Editing an antibody Fv against the archaeal transposase ISC1217

The target was the archaeal transposase ISC1217, or possibly one domain of it: MRLLIMEDYFYLLEACVRCYNACKEDFESTVRMISEARGLDPEFTKRVLLSLKERYGSTERYRRLRAQLPEEFPL

The starting Fv, numbered sequentially along each chain, was: VH: QVQLQQSGPRLVRPSQTLSLTCAISGDSVTNTYASWNWIRQSPSRGLEWLGYTMYVAGWQNDYAVSVKSRITVNPDTSRNQFTLQLNSVTPEDTALYYCARLTYRSYFDYWGQGTLVTVSS VL: QSALTQPASVSGSPGQSITISCTGTSSDIGGYNYVSWYQQHPDKAPKVLLYYVNKLASGVSSRFSGSKSGNTASLTISGLQAEDQADYHCSSYDSKTGRVFGGGTKLTVL

Predicted complex (target, then binder):
């Protein structure tokens, strides 16, 4: 196992966007679906996603992906 | 090769704070693929998850609703350990306490040896 | 009370197969596949056997297998051996509380 890098965070954010576009479910359901598809603990997935704004919120990549998700997602 | 070694007092008086320590070898408390958990076991309630600390872009915590108002789990990177503090204990907090590593695949793969804590006047 | 329901005890003879059930709700076993099983011998910490319903943990015998249907997960132990006599605990992710455990099952090998 290695430390998380920027691509690991964005891997999950991109998964979140694709899942939302396909299913239009709420944040908890979206976290569950992307976690199960990848064999990841849902709390791990959720904590990685919730860390994105603080860690990468000033990046153009974050802003473009976040704009594709509902405002009520706690990202 | 990961080992979790527990320490702390075995007798605590009601209304005091229960404090336990879990020292980690073979891994780091900052391993971002794991969370560092406390679980307790009693005859009446079986195994009961209490909470964790996890390092993912900083330190993060979550706690079981039943203890959320009284519990703190803290990492210590300099000693490669994490601690449990449970405030305002009652005899109902008497249990065998374990620390455990939860993997990012959602199972507890390493457990400490257990510390039996008795809360009694 | 435990969030997940297991039988208090089960028994079997050497060489037989036994199954231990673990029943929850749609918030845990019914909604997720994050079921894990732990073996606990007297005076020892639990040891993981299975995760993600049916995946064997490292170094665990293939005599242990798992399944789930609806809100119920099952642990099956085939070819029972004397050393299988222990307590068995199920666990699951739960959307309300994070993690829940069963009450435990004492397996006696006759």
């Amino acid at each position: 196992m290695r430390l998380l890098i920027m691509e690991d965070y964005f891997y999950l954010l991109e998964a979140c966007v694709r899942c939302y576009n396909a299913c239009k479910e709420d944040f908890e359901s979206t976290v569950r679906m992307i976690s199960e598809a990848r064999g990841l603990d849902p709390e791990f997935t959720k904590r990685v996603l919730l860390s994105l704004k603080e860690r990468y919120g000033s990046t153009e990549r974050y802003r473009r992906l976040r704009a594709q998700l509902p405002e009520e997602f706690p990202l | 090769q990961v080992q979790l070694q527990q320490s702390g007092p075995r007798l605590v008086r009601p209304s005091q704070t229960l404090s336990l320590t879990c020292a980690i070898s073979g891994d780091s408390v900052t391993n971002t693929y794991a969370s560092w958990n406390w679980i307790r076991q009693s005859p009446s309630r079986g195994l009961e998850w209490l909470g964790y600390t996890m390092y993912v872009a900083g330190w993060q915590n979550d706690y079981a609703v039943s203890v959320k108002s009284r519990i703190t789990v803290n990492p210590d990177t300099s000693r490669n350990q994490f601690t449990l503090q449970l405030n305002s204990v009652t005899p109902e907090d008497t249990a065998l306490y374990y620390c455990a590593r939860l993997t990012y695949r959602s199972y507890f793969d390493y457990w400490g040896q257990g510390t039996l804590v008795t809360v009694s006047s | 009370q435990s969030a997940l329901t297991q039988p208090a005890s089960v028994s079997g003879s050497p060489g037989q197969s036994i199954t231990i059930s673990c029943t929850g709700t749609s918030s845990d076993i019914g909604g997720y596949n994050y079921v894990s099983w732990y073996q606990q011998h007297p005076d020892k910490a639990p040891k993981v056997l299975l995760y993600y319903v049916n995946k064997l943990a490292s170094g665990v015998s293939s005599r242990f297998s798992g399944s789930k249907s609806g809100n119920t997960a099952s642990l099956t132990i085939s070819g029972l051996q004397a050393e299988d006599q222990a307590d068995y605990h199920c666990s699951s992710y739960d959307s309300k509380t994070g993690r829940v455990f069963g009450g435990g099952t004492k397996l006696t090998v006759l």

All structures and binding effects described here were predicted by computation, and none was measured at the bench.

The first mutant was VH Q60M/S106F. In the starting design, the first incumbent, VH Gln60 had no steady contact, while VH Ser106 hydrogen-bonded to and lay against target Asp41. The predicted effect on binding was strongly negative. No reliable pose emerged. A phenyl ring cannot replace the hydroxyl's bond and may have crowded Asp41, although the two edits were not separated.

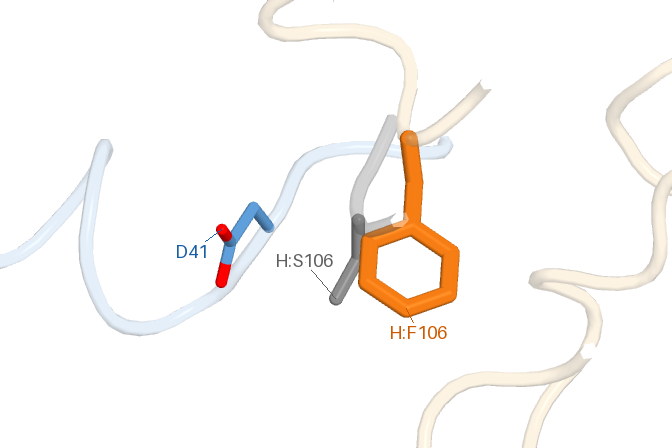
VH S106F beside target Asp41, with the old side chain in gray, the new one in orange and the target in blue. Dashes in these pictures mark polar contacts in a single prediction; the text follows the consensus of the predictions, so the two can differ.

Next came VH Y52E with VL Y34K. VH Tyr52 had hydrogen-bonded to target Glu43, while VL Tyr34 bonded to the target backbone at Ser35, Glu36 and Leu40 and touched Pro42. Predicted binding fell far below the incumbent's. The Fv could not be placed with confidence. Repulsion between the new glutamate and target Glu43 was one plausible cause.

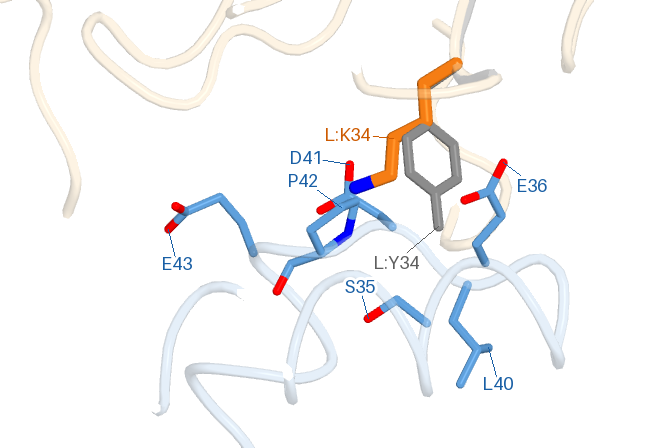
VL Y34K overlaid on the earlier pose, near target Ser35, Glu36, Leu40 and Pro42.

VH S106E with VL N33G replaced two hydrogen-bonding residues, the serine facing target Asp41 and the asparagine facing target Glu36. The predicted outcome was a large loss of affinity. The new contacts were uncertain, but a carboxylate beside Asp41 would probably be repelled, and glycine has no side chain to offer Glu36.

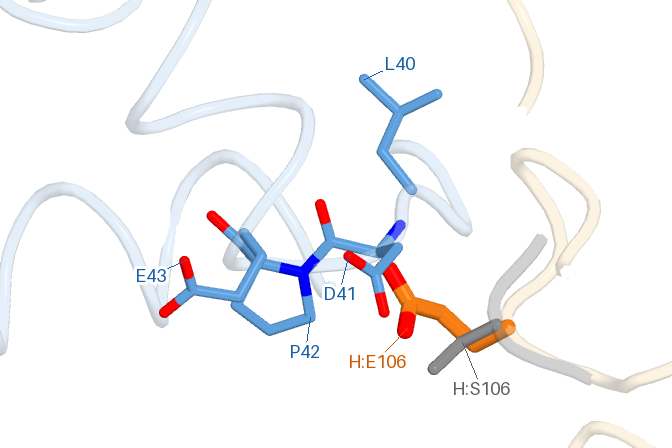
VH S106E overlaid on the earlier pose, with target Leu40 through Glu43.

In VH Y33D/Q60Y, the first edit removed a tyrosine that rested on target Met1, Arg2 and Leu4 and bonded to the Arg2 backbone. The second replaced a glutamine with no steady partner. Afterwards the binder was expected to hold the target far more loosely than the incumbent did. No dependable pose was found. A short, charged aspartate was probably a poor cover for the greasy side chains at the target's N-terminus.

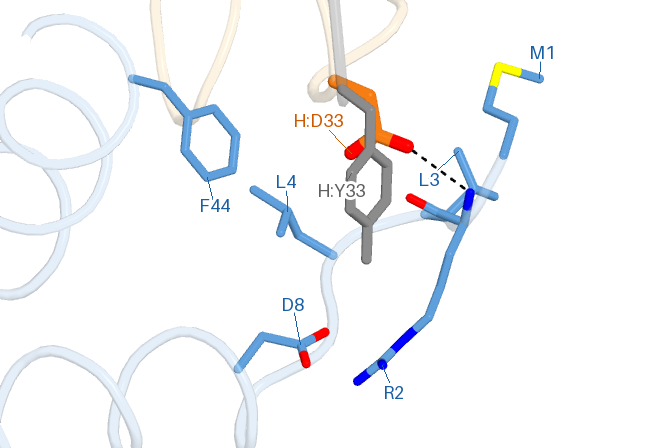
VH Y33D with target Met1 through Leu4, Asp8 and Phe44.

VL Y32D/R99K changed a tyrosine that only grazed target Arg32 and an arginine that formed a salt bridge with target Asp41. The computed effect on binding was sharply negative. The model settled on no clear arrangement. The old contacts did little to explain this, since the tyrosine's was marginal and lysine retains a positive charge.

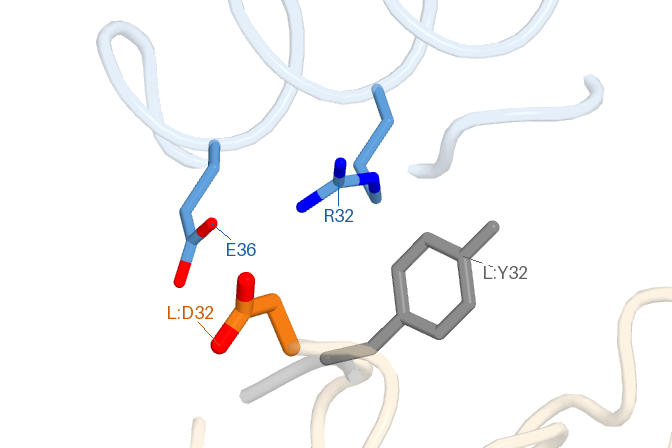
VL Y32D overlaid on the earlier pose, near target Arg32 and Glu36.

VL Y52E/Y93R replaced two tyrosines: VL Tyr52 had bonded to the backbone of target Glu36, and VL Tyr93 had lain against target Pro42. Modelled binding was far down on the incumbent's. Without a trustworthy pose, the cause could only be inferred. The glutamate may have been repelled by Glu36, and flexible arginine may have fitted the proline less well than an aromatic ring.

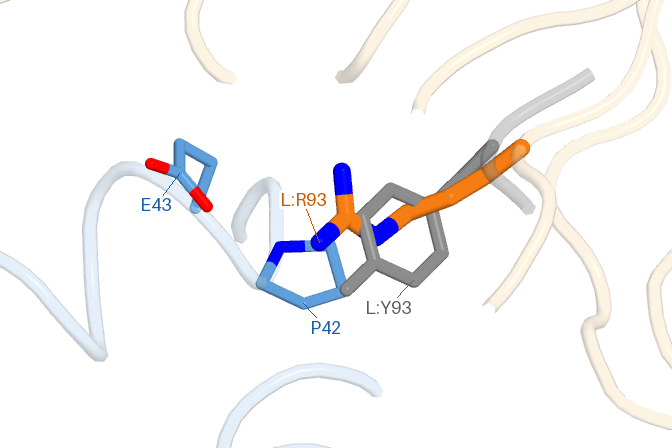
VL Y93R beside target Pro42 and Glu43.

The next mutant was VH V56I/R105Y. VH Val56 had touched target Arg47, and VH Arg105 had hydrogen-bonded to the target backbone at Arg38 and Gly39. The prediction was essentially no change in affinity, so the incumbent stayed. VH Ile56 reached target Leu4, Phe44 and Val48 as well as Arg47, while VH Tyr105 leaned on target Gly39 and Leu40 without the old bonds. VH Tyr33 lost its hold on target Met1 and the Arg2 backbone. Added packing may have balanced lost hydrogen bonds.

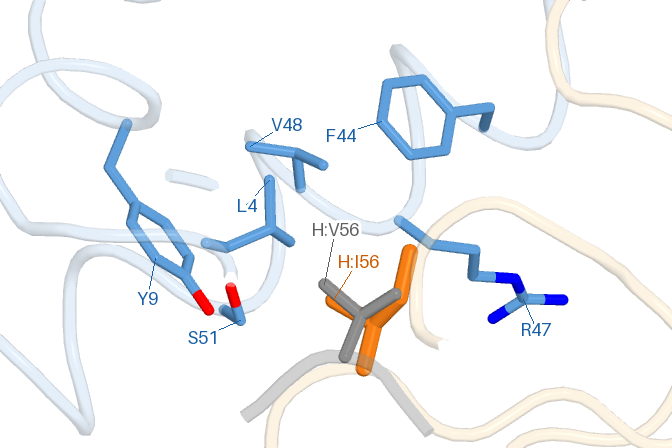
VH V56I among target Leu4, Phe44, Arg47 and Val48.

VL G31D/R99K altered a glycine with no steady contact and the arginine paired with target Asp41. The binder was predicted to hold on about as tightly as the incumbent, and neither edit was kept. VL Lys99 preserved the salt bridge, VL Asp31 found no partner, and VH Tyr33 again let go of target Met1 and the Arg2 backbone. Tolerance of lysine here suggested that VL Y32D had been the main liability in VL Y32D/R99K.

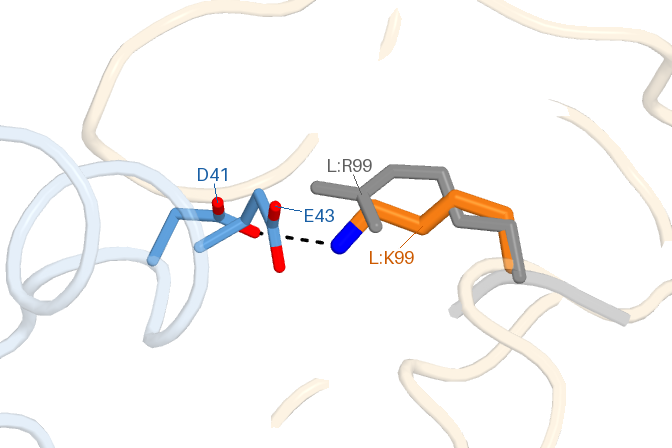
VL R99K beside target Asp41 and Glu43.

VH V56I with VL R99Y revisited the valine on target Arg47 and the arginine bridging to target Asp41. The predicted effect on binding was positive, and this mutant became the incumbent. VH Ile56 nestled against target Phe44, Arg47 and Val48, while VL Tyr99 both bonded to and rested on Asp41. VH Ser28 picked up target Met1, and VH Thr32 gained target Leu3 and the Arg2 backbone, as VH Tyr33 lost its Met1 contact and backbone bond. The new side chains probably buried more surface while still giving Asp41 a hydrogen-bond donor, but neither edit was tested alone.

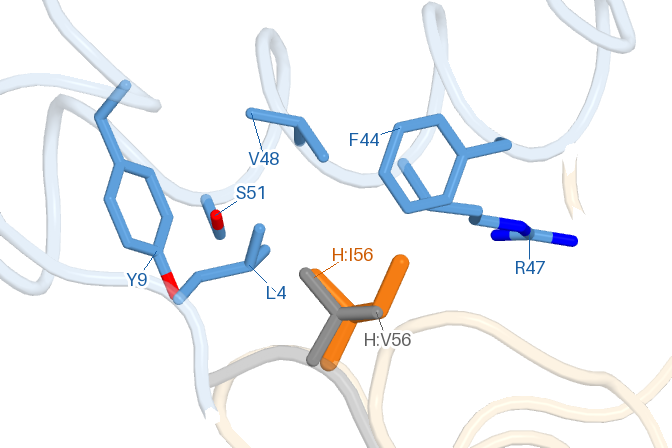
VH V56I with target Phe44, Arg47, Val48 and their neighbours.

VH A57S/L102Y changed two marginal contacts. VH Ala57 had brushed target Tyr9, Ser51, Glu54 and Arg55, and VH Leu102 had just reached target Asp41. Computed binding dropped steeply from the new incumbent's. No convincing pose remained. Such light contacts did not explain the drop, though both edits added bulk where there may have been little room.

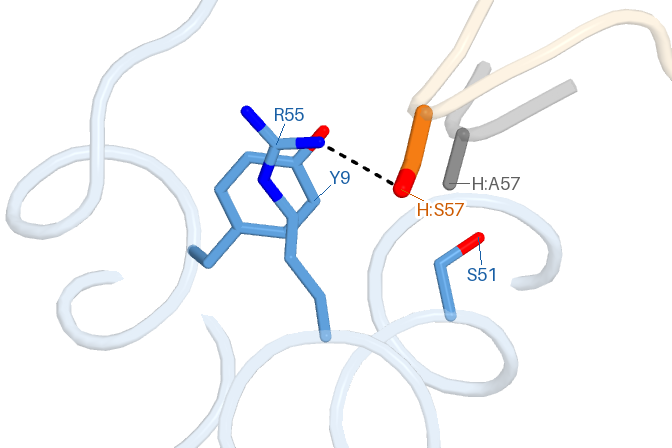
VH A57S near target Tyr9, Ser51 and Arg55.

VH N61E came with VL Y93N. VH Asn61 had bonded through its backbone to target Arg47, while VL Tyr93 now covered target Pro42 and Glu43 and hydrogen-bonded to the latter. The predicted result was a large loss of affinity. The complex was too uncertain to read. Asparagine was probably too short to do the tyrosine's work, and the added negative charge may also have mattered.

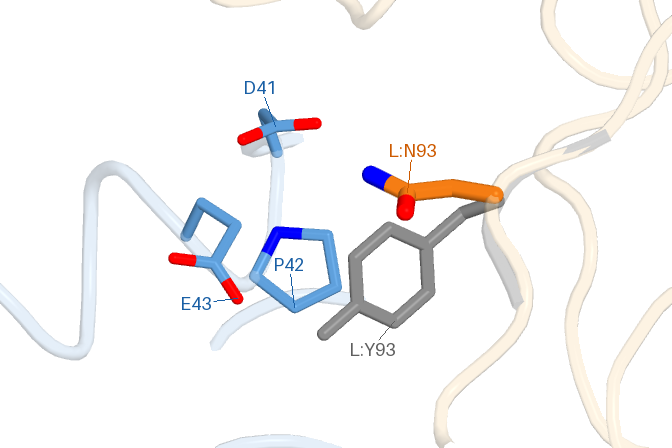
VL Y93N overlaid on the earlier pose, with target Asp41, Pro42 and Glu43.

VH Y33L/Y52K followed. In the incumbent, VH Tyr33 bonded to target Arg2 and Asp8 and lay against Arg2, Leu4 and Phe44, while VH Tyr52 bonded to target Glu43. The mutant was expected to grip the target more loosely. VH Leu33 kept only the packing against Arg2 and Phe44, and VH Lys52 scarcely reached Glu43 despite its opposite charge. Target Arg47 gained a salt bridge with VH Asp62 but lost its bond to VH Asn61. Neither replacement appeared to reproduce tyrosine's combination of a broad ring and a well-placed hydroxyl.

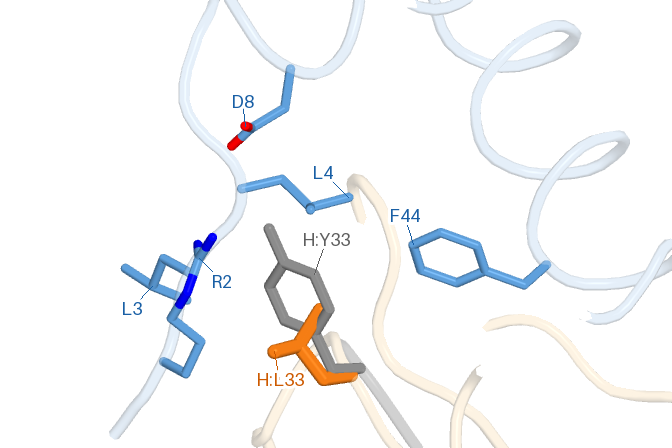
VH Y33L among target Arg2, Leu4, Asp8 and Phe44.

VH Y104W/S106R enlarged two residues in CDR-H3. VH Tyr104 had sat against target Leu40 and Phe44 and shared a backbone-to-backbone bond with target Asp41, also the partner of VH Ser106. The modelled effect on binding was strongly negative. No reliable pose was obtained. Arginine might seem a natural match for Asp41, but either larger side chain could have disturbed the loop's close approach.

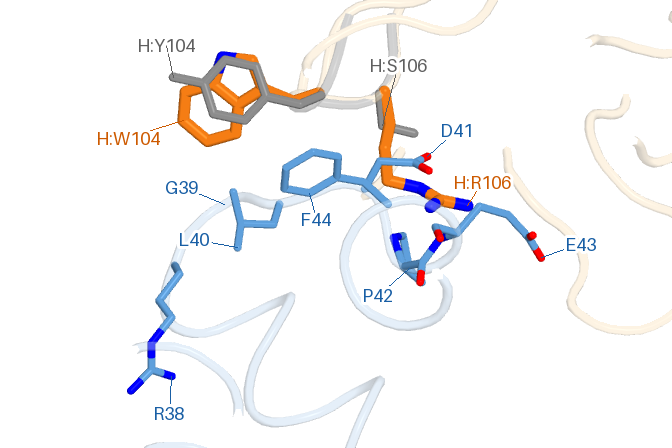
VH Y104W/S106R overlaid on the earlier pose, along target Arg38 through Phe44.

In VH T32Q/A57G, the original threonine had bonded to the target backbone at Arg2 and Leu4 and touched Leu3 and Leu4. The alanine had only skimmed target Tyr9, Ser51, Glu54 and Arg55. Predicted binding rose above the incumbent's, and both edits were carried forward. VH Gln32 kept just the bond and packing at Leu4, and VH Gly57 grazed Tyr9 and Ser51. VH Tyr33 regained its bond to the target Arg2 backbone, VH Tyr52 settled against target Glu43, and VL Tyr34 against target Glu36, while VH Ser28 left target Met1. The gain may have come from a small reseating of the Fv, which either edit could have allowed.

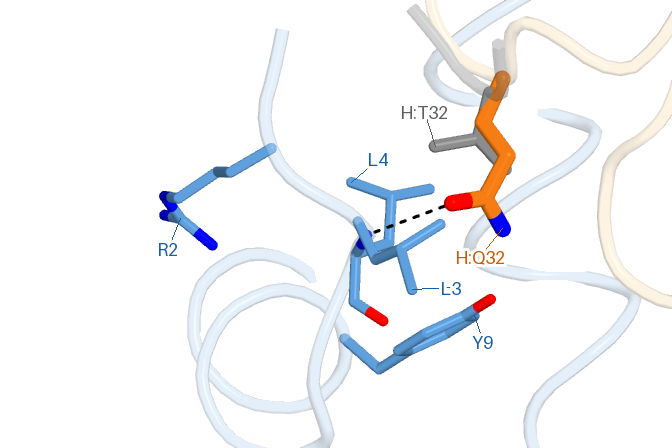
VH T32Q near target Arg2, Leu3, Leu4 and Tyr9.

VH M54F/S106E replaced the methionine lying along target Arg47 and the serine bonded to target Asp41. The computed outcome was a large loss of affinity. The binder had no well-defined placement. Phenylalanine, glutamate and arginine at VH position 106 had now all appeared in much poorer mutants, suggesting a space suited to a small side chain, though each came with a second edit.

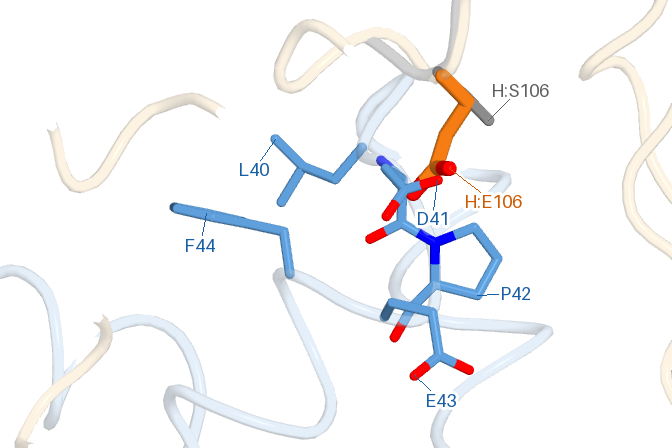
VH S106E overlaid on the earlier pose, with target Leu40 through Phe44.

VH I56D/R105Q changed the isoleucine against target Phe44, Arg47 and Val48 and the arginine bonded to the target backbone at Arg38 and Gly39. The binder was predicted to hold on far more weakly than the incumbent. Its contacts could not be assigned. Burying a carboxylate beside Phe44 and Val48 probably cost more than Arg47 could repay, and the shorter glutamine may have missed the backbone.

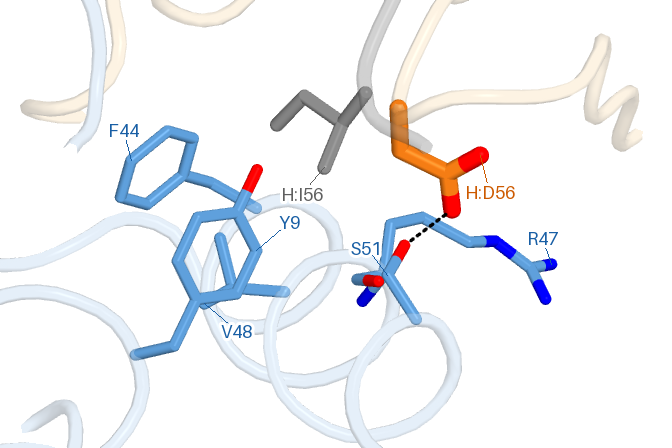
VH I56D among target Tyr9, Phe44, Arg47 and Val48.

VL Y34A/Y52G replaced two aromatic rings. VL Tyr34 had bonded to the target backbone at Ser35, Glu36 and Leu40 and pressed against those residues and Pro42, while VL Tyr52 bonded to the Glu36 backbone. The predicted effect on binding was positive, and this mutant became the incumbent. Neither new residue made a steady contact. VL Ser95 gained a hydrogen bond to target Glu28, and VL Asn33 lost its backbone bond to target Glu36. The contacts alone did not explain the improvement, although removing bulk may have let VL sit more comfortably.

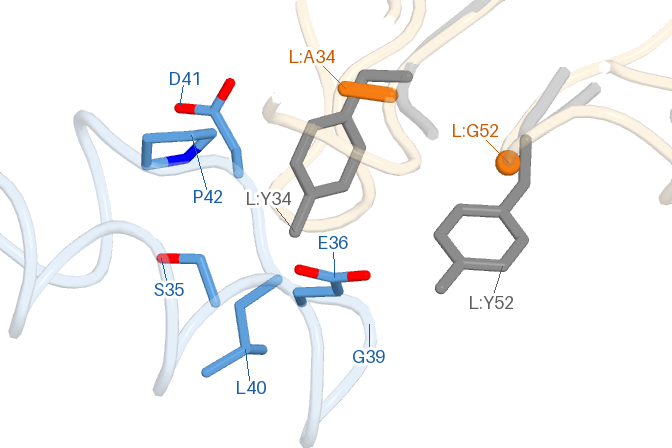
VL Y34A/Y52G near target Ser35, Glu36, Leu40 and Pro42.

In VH N31Y/Y33N, both original residues had touched target Met1, and VH Tyr33 also covered target Leu4 and Phe44 and bonded to the Arg2 backbone. Modelled binding was far below the incumbent's. VH Tyr31 still met Met1, but VH Asn33 hardly reached Arg2, Leu4 or Phe44. New contacts joined VH Gln32 to target Leu3, VH Gly57 to target Tyr9 and VH Arg105 to target Gly39, while VH Asn61 lost target Arg47 and VL Asn33 lost target Glu36. A ring at VH position 31 apparently could not stand in for one at 33.

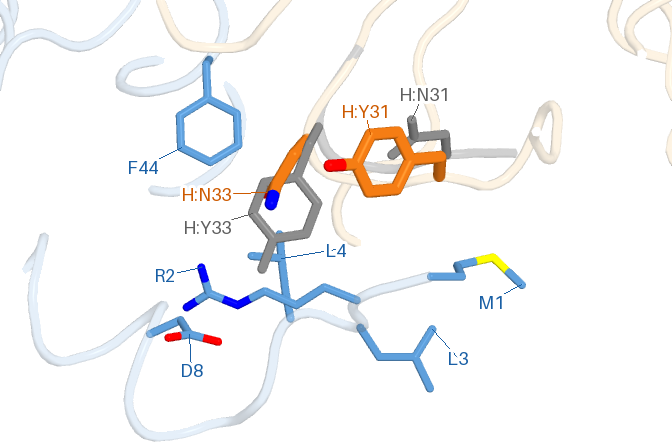
VH N31Y/Y33N with target Met1 through Leu4, Asp8 and Phe44.

The best design overall carried VH T32Q/V56I/A57G and VL Y34A/Y52G/R99Y. It had a confidently modelled interface and was predicted to bind far better than the start.

Its sequence was: VH: QVQLQQSGPRLVRPSQTLSLTCAISGDSVTNQYASWNWIRQSPSRGLEWLGYTMYIGGWQNDYAVSVKSRITVNPDTSRNQFTLQLNSVTPEDTALYYCARLTYRSYFDYWGQGTLVTVSS VL: QSALTQPASVSGSPGQSITISCTGTSSDIGGYNAVSWYQQHPDKAPKVLLYGVNKLASGVSSRFSGSKSGNTASLTISGLQAEDQADYHCSSYDSKTGYVFGGGTKLTVL

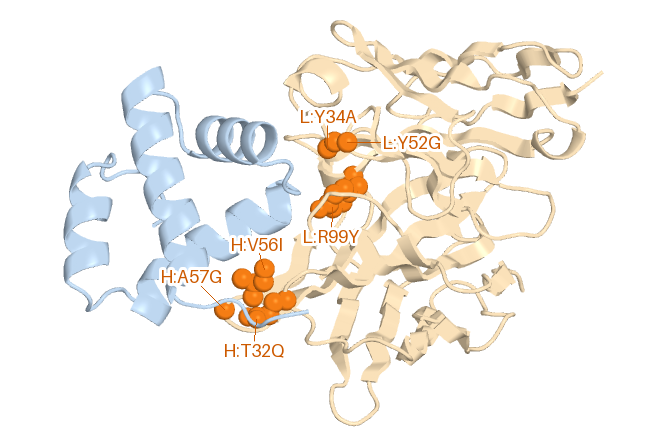
The final complex, with the target in pale blue, the binder in pale orange and side chains that differ from the start as orange spheres.

Taken together, the predictions favored a binder that met the target's acidic residues with hydrogen-bond donors, largely uncharged ones. Target Asp41 was served by the small VH Ser106, by VL Tyr99 and by the backbone of VH Tyr104. VH Tyr52 and VL Tyr93 offered hydroxyls and rings to target Glu43, while VL Asn33 and VL Ser95 met target Glu36 and Glu28, respectively. VH Arg105 supplied a long donor to the target backbone.

They also favored covering the nonpolar patch around target Leu4, Leu40, Phe44 and Val48, with tyrosines at VH 33 and 104 and a branched hydrophobic residue at VH 56. VH Gln32 held the target's N-terminal loop, VH Met54 and VH Gln60 lay against target Arg47, and VL Tyr32 rested on target Arg32 and Pro42. Small residues suited VH 57, VL 34 and VL 52.

The predictions disfavored large side chains at VH 106, new acids beside the target's acids or its nonpolar patch, and loss of the tyrosines at VH 33, VH 52, VL 32 and VL 93. Because every mutant carried two edits, each single-position preference remained an inference.